Target, actin-related protein 2/3 complex subunit 3: MRSTEHEDIIDEAIKYFRANIFFRNYDIKHDADRTLIYLTLYITECLRRLQKCQSRVQAQKELAALAISTFPIPGEADFPLNGMFAKPTVSEVEKMKQYLEQLRKECSDRMVDRVIDPETDKPSKWWLCFVRRRFMDKSLLNIGSL

Starting design, a 71-residue minibinder: SRKEKIKEVAKEVAKSKYSNKELNKKVADILNSPNEGEDFKILAKELSKYGGYDFKYDKNGDPIEVEIIPN

The site on the target comprised two stretches, one running from the helical Lys15 to the loop residue Asp27, the other from Lys125 to Arg133. Both mixed aromatic side chains with charged ones. All structures and binding outcomes described here were computed, and none was measured.

Trial 1 combined N32D, Y53W and P63L, and the predicted interface was plausibly less stable than the starting one. In helix 2, Asp32 formed salt bridges with target Arg18 and Arg114, where Asn32 had hydrogen-bonded to both and to the Lys15 backbone. Trp53 gained a hydrogen bond to the target's Phe22 backbone, while Leu63 lay against target Cys129 instead of Trp126. No single mutation could be blamed, and the start remained the working design.

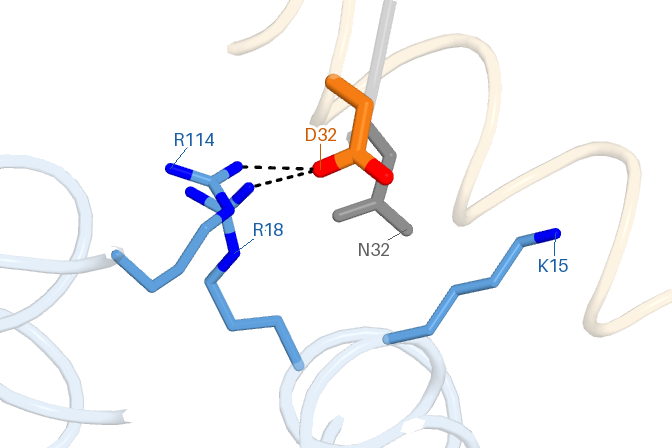
N32D with target Lys15, Arg18 and Arg114; in close-ups the old side chain is gray, the new one orange and the target's residues blue. Throughout, dashed lines are the polar contacts of just the one model drawn; the text follows the consensus of the predictions, so the two can differ.

Trial 2 made I64Y in strand 2, and scoring suggested essentially unchanged binding. Ile64 had only grazed target Cys129, and tyrosine did little more, so the larger ring apparently found nothing to grip. It was not kept.

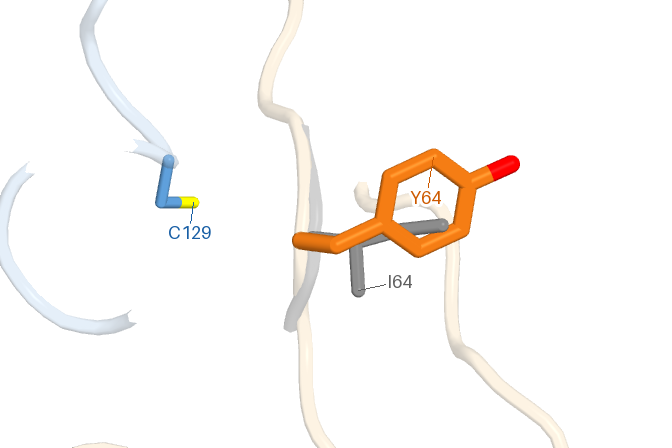
I64Y with target Cys129.

In trial 3, A28Y, G51F and V66R appeared, by prediction, to impair binding severely. Tyr28 added target Lys15 to the Tyr16 contact that alanine had made. However, Phe51 lost glycine's backbone hydrogen bond to target Arg24, and Arg66 lost both valine's packing on target Phe130 and its backbone bond with Cys129. Either loss could have contributed, and all three mutations were dropped.

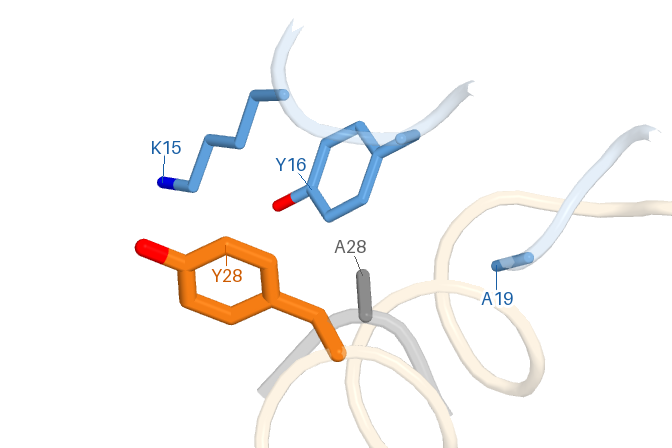
A28Y with target Lys15, Tyr16 and Ala19.

Trial 4 evaluated F40H in helix 3, and the computed call was unfavorable. Phe40 had rested against target Phe22, Trp126, Cys129 and Phe130, whereas histidine reached only Trp126. A polar ring probably suited this hydrophobic patch poorly, and Phe40 stayed.

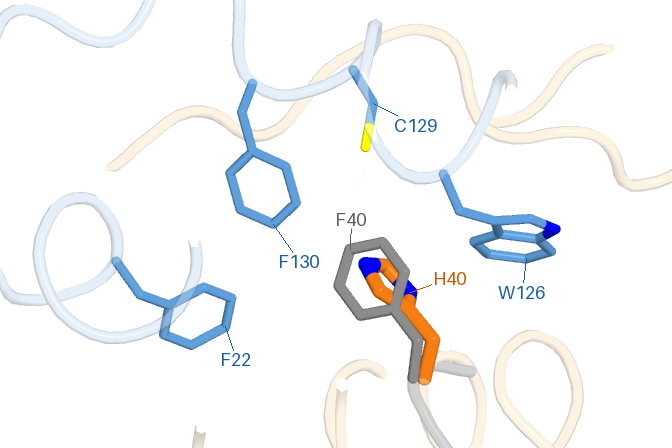
F40H with target Phe22, Trp126, Cys129 and Phe130.

After F40I in trial 5, the modelled interface was plausibly as stable as before. Isoleucine, like histidine, retained only target Trp126, so lost contacts alone could not explain the previous result. The pair suggested that hydrophobic character mattered more here than aromaticity. The working design did not change.

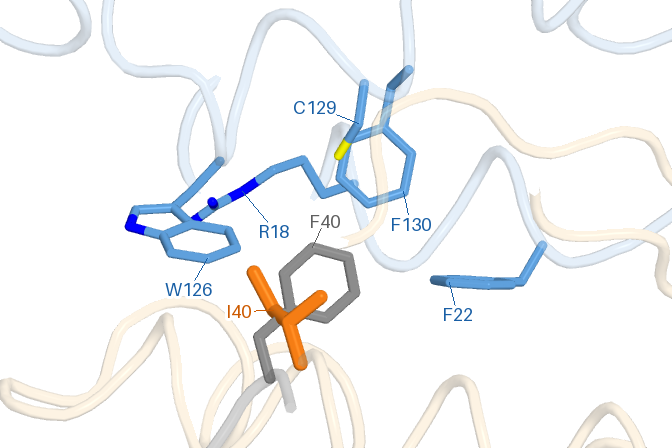
F40I with target Arg18, Phe22, Trp126, Cys129 and Phe130.

Scoring S19N with L31F in trial 6 predicted better binding. In the loop before helix 2, Asn19 gave up serine's backbone bond with target Asn25 but gained a hydrogen bond to Asn20 and contact with Tyr26. Phe31 kept leucine's contacts with target Arg18 and also reached Phe22 and Phe130, bridging the two stretches of the site. Either change could have helped, and both entered the working design.

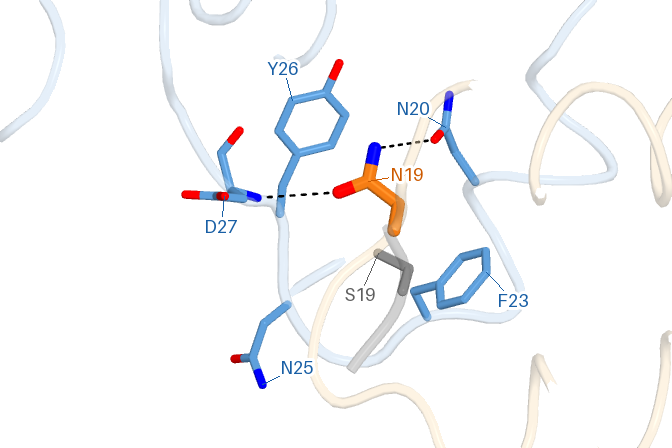
S19N with target Asn20, Phe23, Asn25, Tyr26 and Asp27.

Trial 7 introduced G52R, which appeared in the model to impair binding. The backbone of this loop glycine had hydrogen-bonded to target Arg24, which the new arginine merely brushed. Like charges may have repelled, or the loop may have needed glycine's conformational freedom. Gly52 was retained.

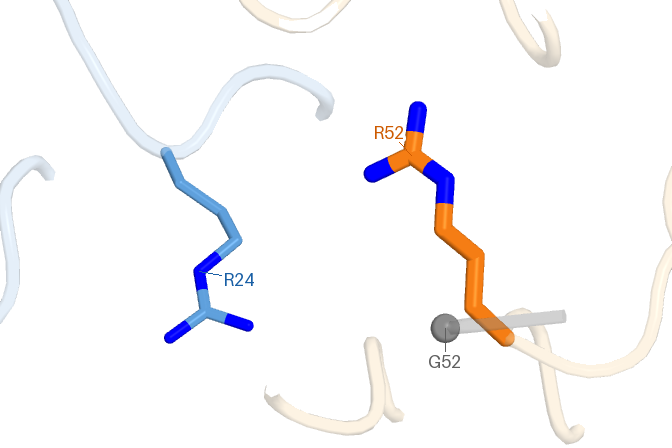
G52R with target Arg24.

Trial 8 evaluated P63R, and the predicted effect was strongly unfavorable. This loop proline had only light contact with target Trp126 and Cys129, and arginine packed against Cys129, so the contacts did not explain the size of the drop. Lost loop rigidity or added positive charge near a basic surface were possible causes. The mutation was discarded.

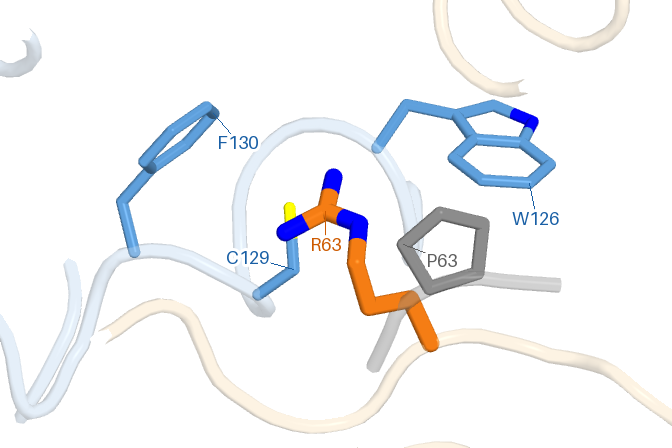
P63R with target Trp126, Cys129 and Phe130.

With Y18P and N24L in trial 9, the computed interface was plausibly less stable. Pro18 lost tyrosine's contact with target Asp27. In helix 2, Leu24 traded asparagine's hydrogen bond to target Asn20 for packing against Asn20 and Phe23. Nearby, binder Val13 and Asn19 both lost touch with target Phe23, perhaps because proline reshaped the loop. The pair was not carried forward.

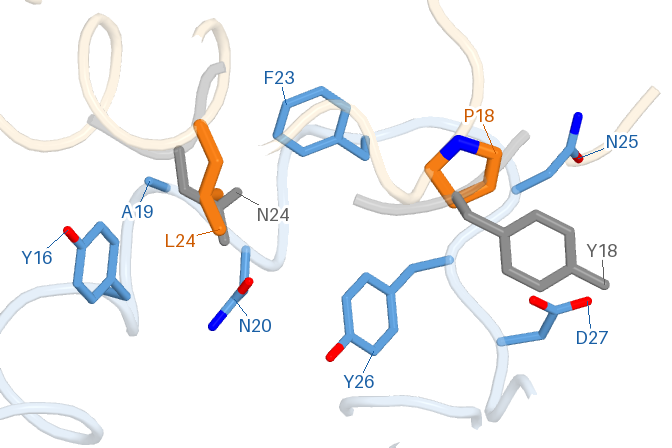
N24L and Y18P with target Tyr16, Ala19, Asn20, Phe23, Asn25, Tyr26 and Asp27.

Scoring Y18F with E65D in trial 10 predicted about the same binding. Phe18 still lay against target Asn25 and Asp27, though no longer Tyr26, and the shorter Asp65 preserved the salt bridge from strand 2 to target Arg132. Neither the hydroxyl nor glutamate's extra length seemed essential, and neither mutation was adopted.

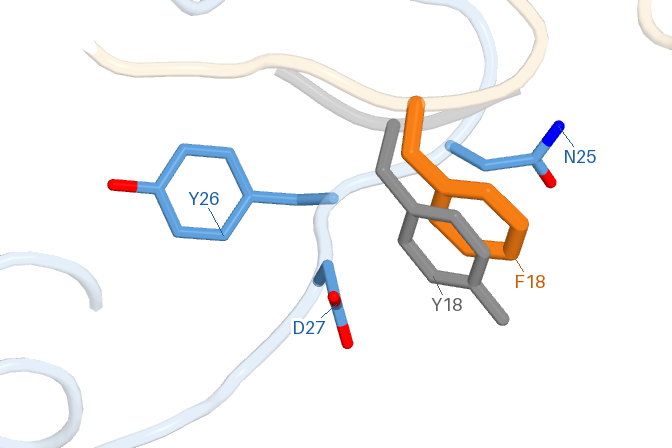
Y18F with target Asn25, Tyr26 and Asp27.

In trial 11, S16F and F31D appeared to impair predicted binding greatly. Ser16 had touched target Phe23, but phenylalanine found no lasting contact. Asp31 made a salt bridge with target Arg18 while losing Phe22 and Phe130. Placing a carboxylate beside those rings was probably costly, although the two mutations were not separated. Both were rejected.

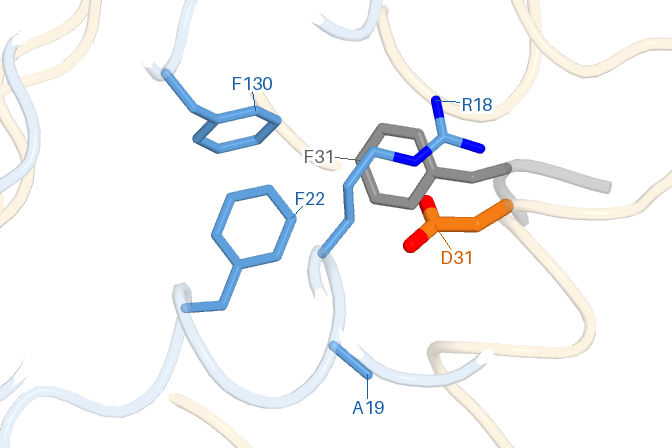
F31D with target Arg18, Ala19, Phe22 and Phe130.

Trial 12 evaluated N19P, Y53W and I68A together, and the modelled call was unfavorable. Proline, which cannot donate a hydrogen bond, lost Asn19's bonds to target Asn20 and the Asp27 backbone. Trp53 lacked the bond that Tyr53 by then made to the target's Phe22 backbone, and Ala68 gave up most of isoleucine's packing against target Phe22, Arg24 and Arg133. Each change removed something, and none was kept.

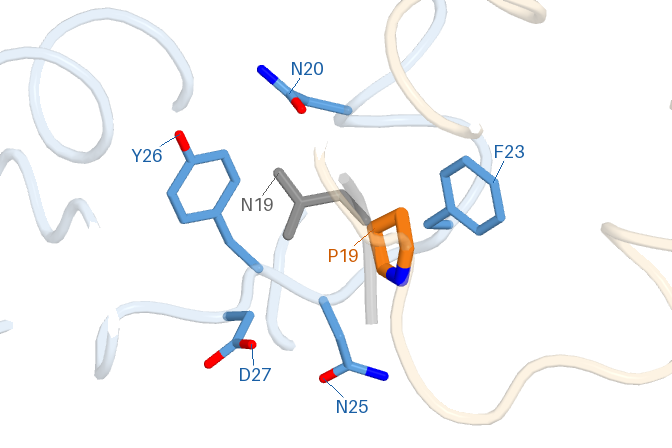
N19P with target Asn20, Phe23, Asn25, Tyr26 and Asp27.

After V66A in trial 13, the predicted interface was plausibly less stable. Alanine still touched target Phe130 and even gained a backbone hydrogen bond with Cys129, so the contacts gave no clear reason. Valine may have filled the space better or, being beta-branched, supported strand 2. It remained in place.

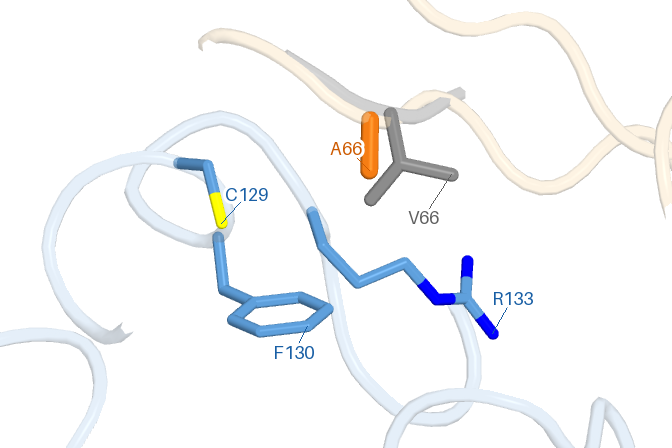
V66A with target Cys129, Phe130 and Arg133.

Scoring L43F in trial 14 suggested better binding to the target. Both side chains reached from helix 3 to target Phe22, but the larger ring plausibly covered it more fully. Binder Lys25 also came into contact with target Tyr16. Phe43 joined the working design.

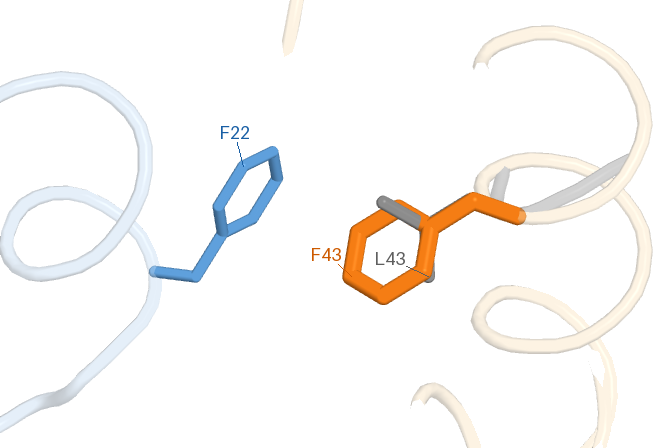
L43F with target Phe22.

In trial 15, E36Q appeared to have almost no effect on computed binding. In helix 3, glutamine replaced the salt bridge to target Arg18 with a hydrogen bond and still packed against Trp126. The charge therefore seemed dispensable, though the mutation was not adopted.

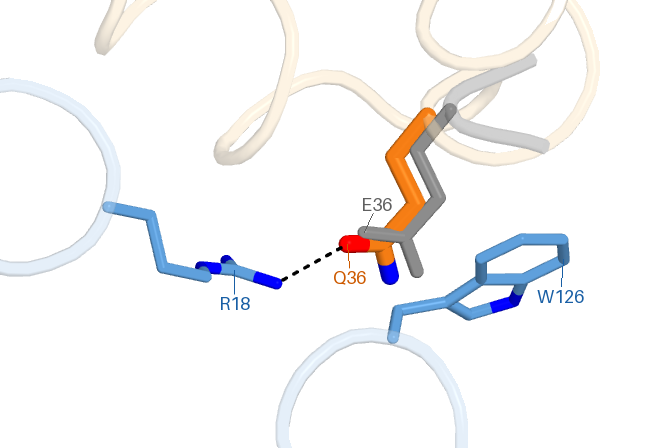
E36Q with target Arg18 and Trp126.

Trial 16 evaluated N24L, E36M and P70F, and the predicted call was favorable. Leu24 again exchanged a hydrogen bond for broader packing, covering target Tyr16, Ala19, Asn20 and Phe23. Met36 dropped the salt bridge to target Arg18 but kept Trp126, and Phe70 lay against target Arg24, which proline had hardly reached. Binder Lys17 and Asn19 also gained backbone hydrogen bonds to target Asn25. The three mutations shared the credit and entered the working design. In hindsight, Y18P became the likelier liability in trial 9, although the backgrounds differed.

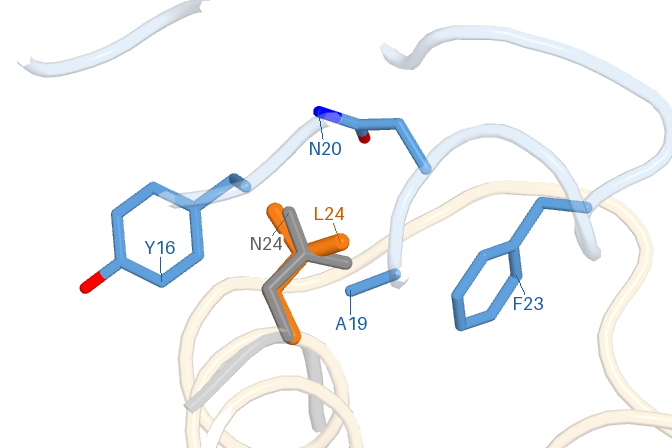
N24L with target Tyr16, Ala19, Asn20 and Phe23.

With V13I and E65Q in trial 17, the modelled interface was plausibly about as stable as before. In helix 1, isoleucine touched target Phe22 and Phe23 just as valine had. Gln65 lost the salt bridge to target Arg132 but still packed against it, suggesting that this charge pair added little, unless Ile13 compensated. Neither was kept.

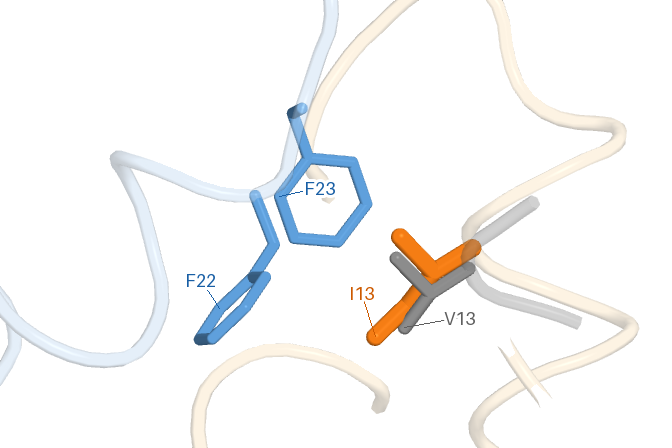
V13I with target Phe22 and Phe23.

The best design overall came from trial 16. It carried S19N, N24L, L31F, E36M, L43F and P70F, and was predicted to bind far better than the start, with a confidently modelled interface.

Final design: SRKEKIKEVAKEVAKSKYNNKELLKKVADIFNSPNMGEDFKIFAKELSKYGGYDFKYDKNGDPIEVEIIFN

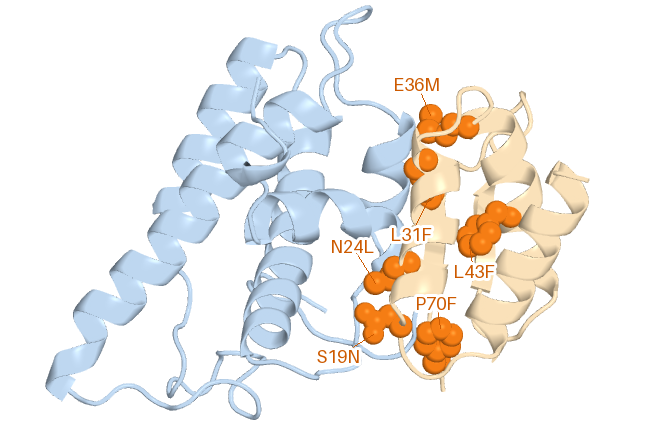
The whole final complex, with the target pale blue, the binder pale orange and the side chains that differ from the start as orange spheres.

Taken together, the predictions favored a binder that surrounded the target's aromatic residues with hydrophobic side chains. Binder Phe31, Phe40, Phe43, Leu47, Tyr53, Phe55 and Ile68 converged on target Phe22, with phenylalanine preferred to leucine at 43 and isoleucine tolerated at 40. Binder Val13 and Leu24 covered target Phe23, Met36 and Phe40 met Trp126, and Val66 lay against Phe130.

Around this core, the favored design hydrogen-bonded to the target's Asn25 to Asp27 loop through binder Lys17 and Asn19, and laid Phe70 against target Arg24. Its acids paired with target Lys125 and Arg132, although the charges at binder positions 36 and 65 looked optional. The predictions argued against histidine at 40, alanine at 66, and arginine in place of Gly52 or Pro63. Less certainly, since these came with other mutations, they also disfavored charge at 31 or 66 and proline at 18 or 19.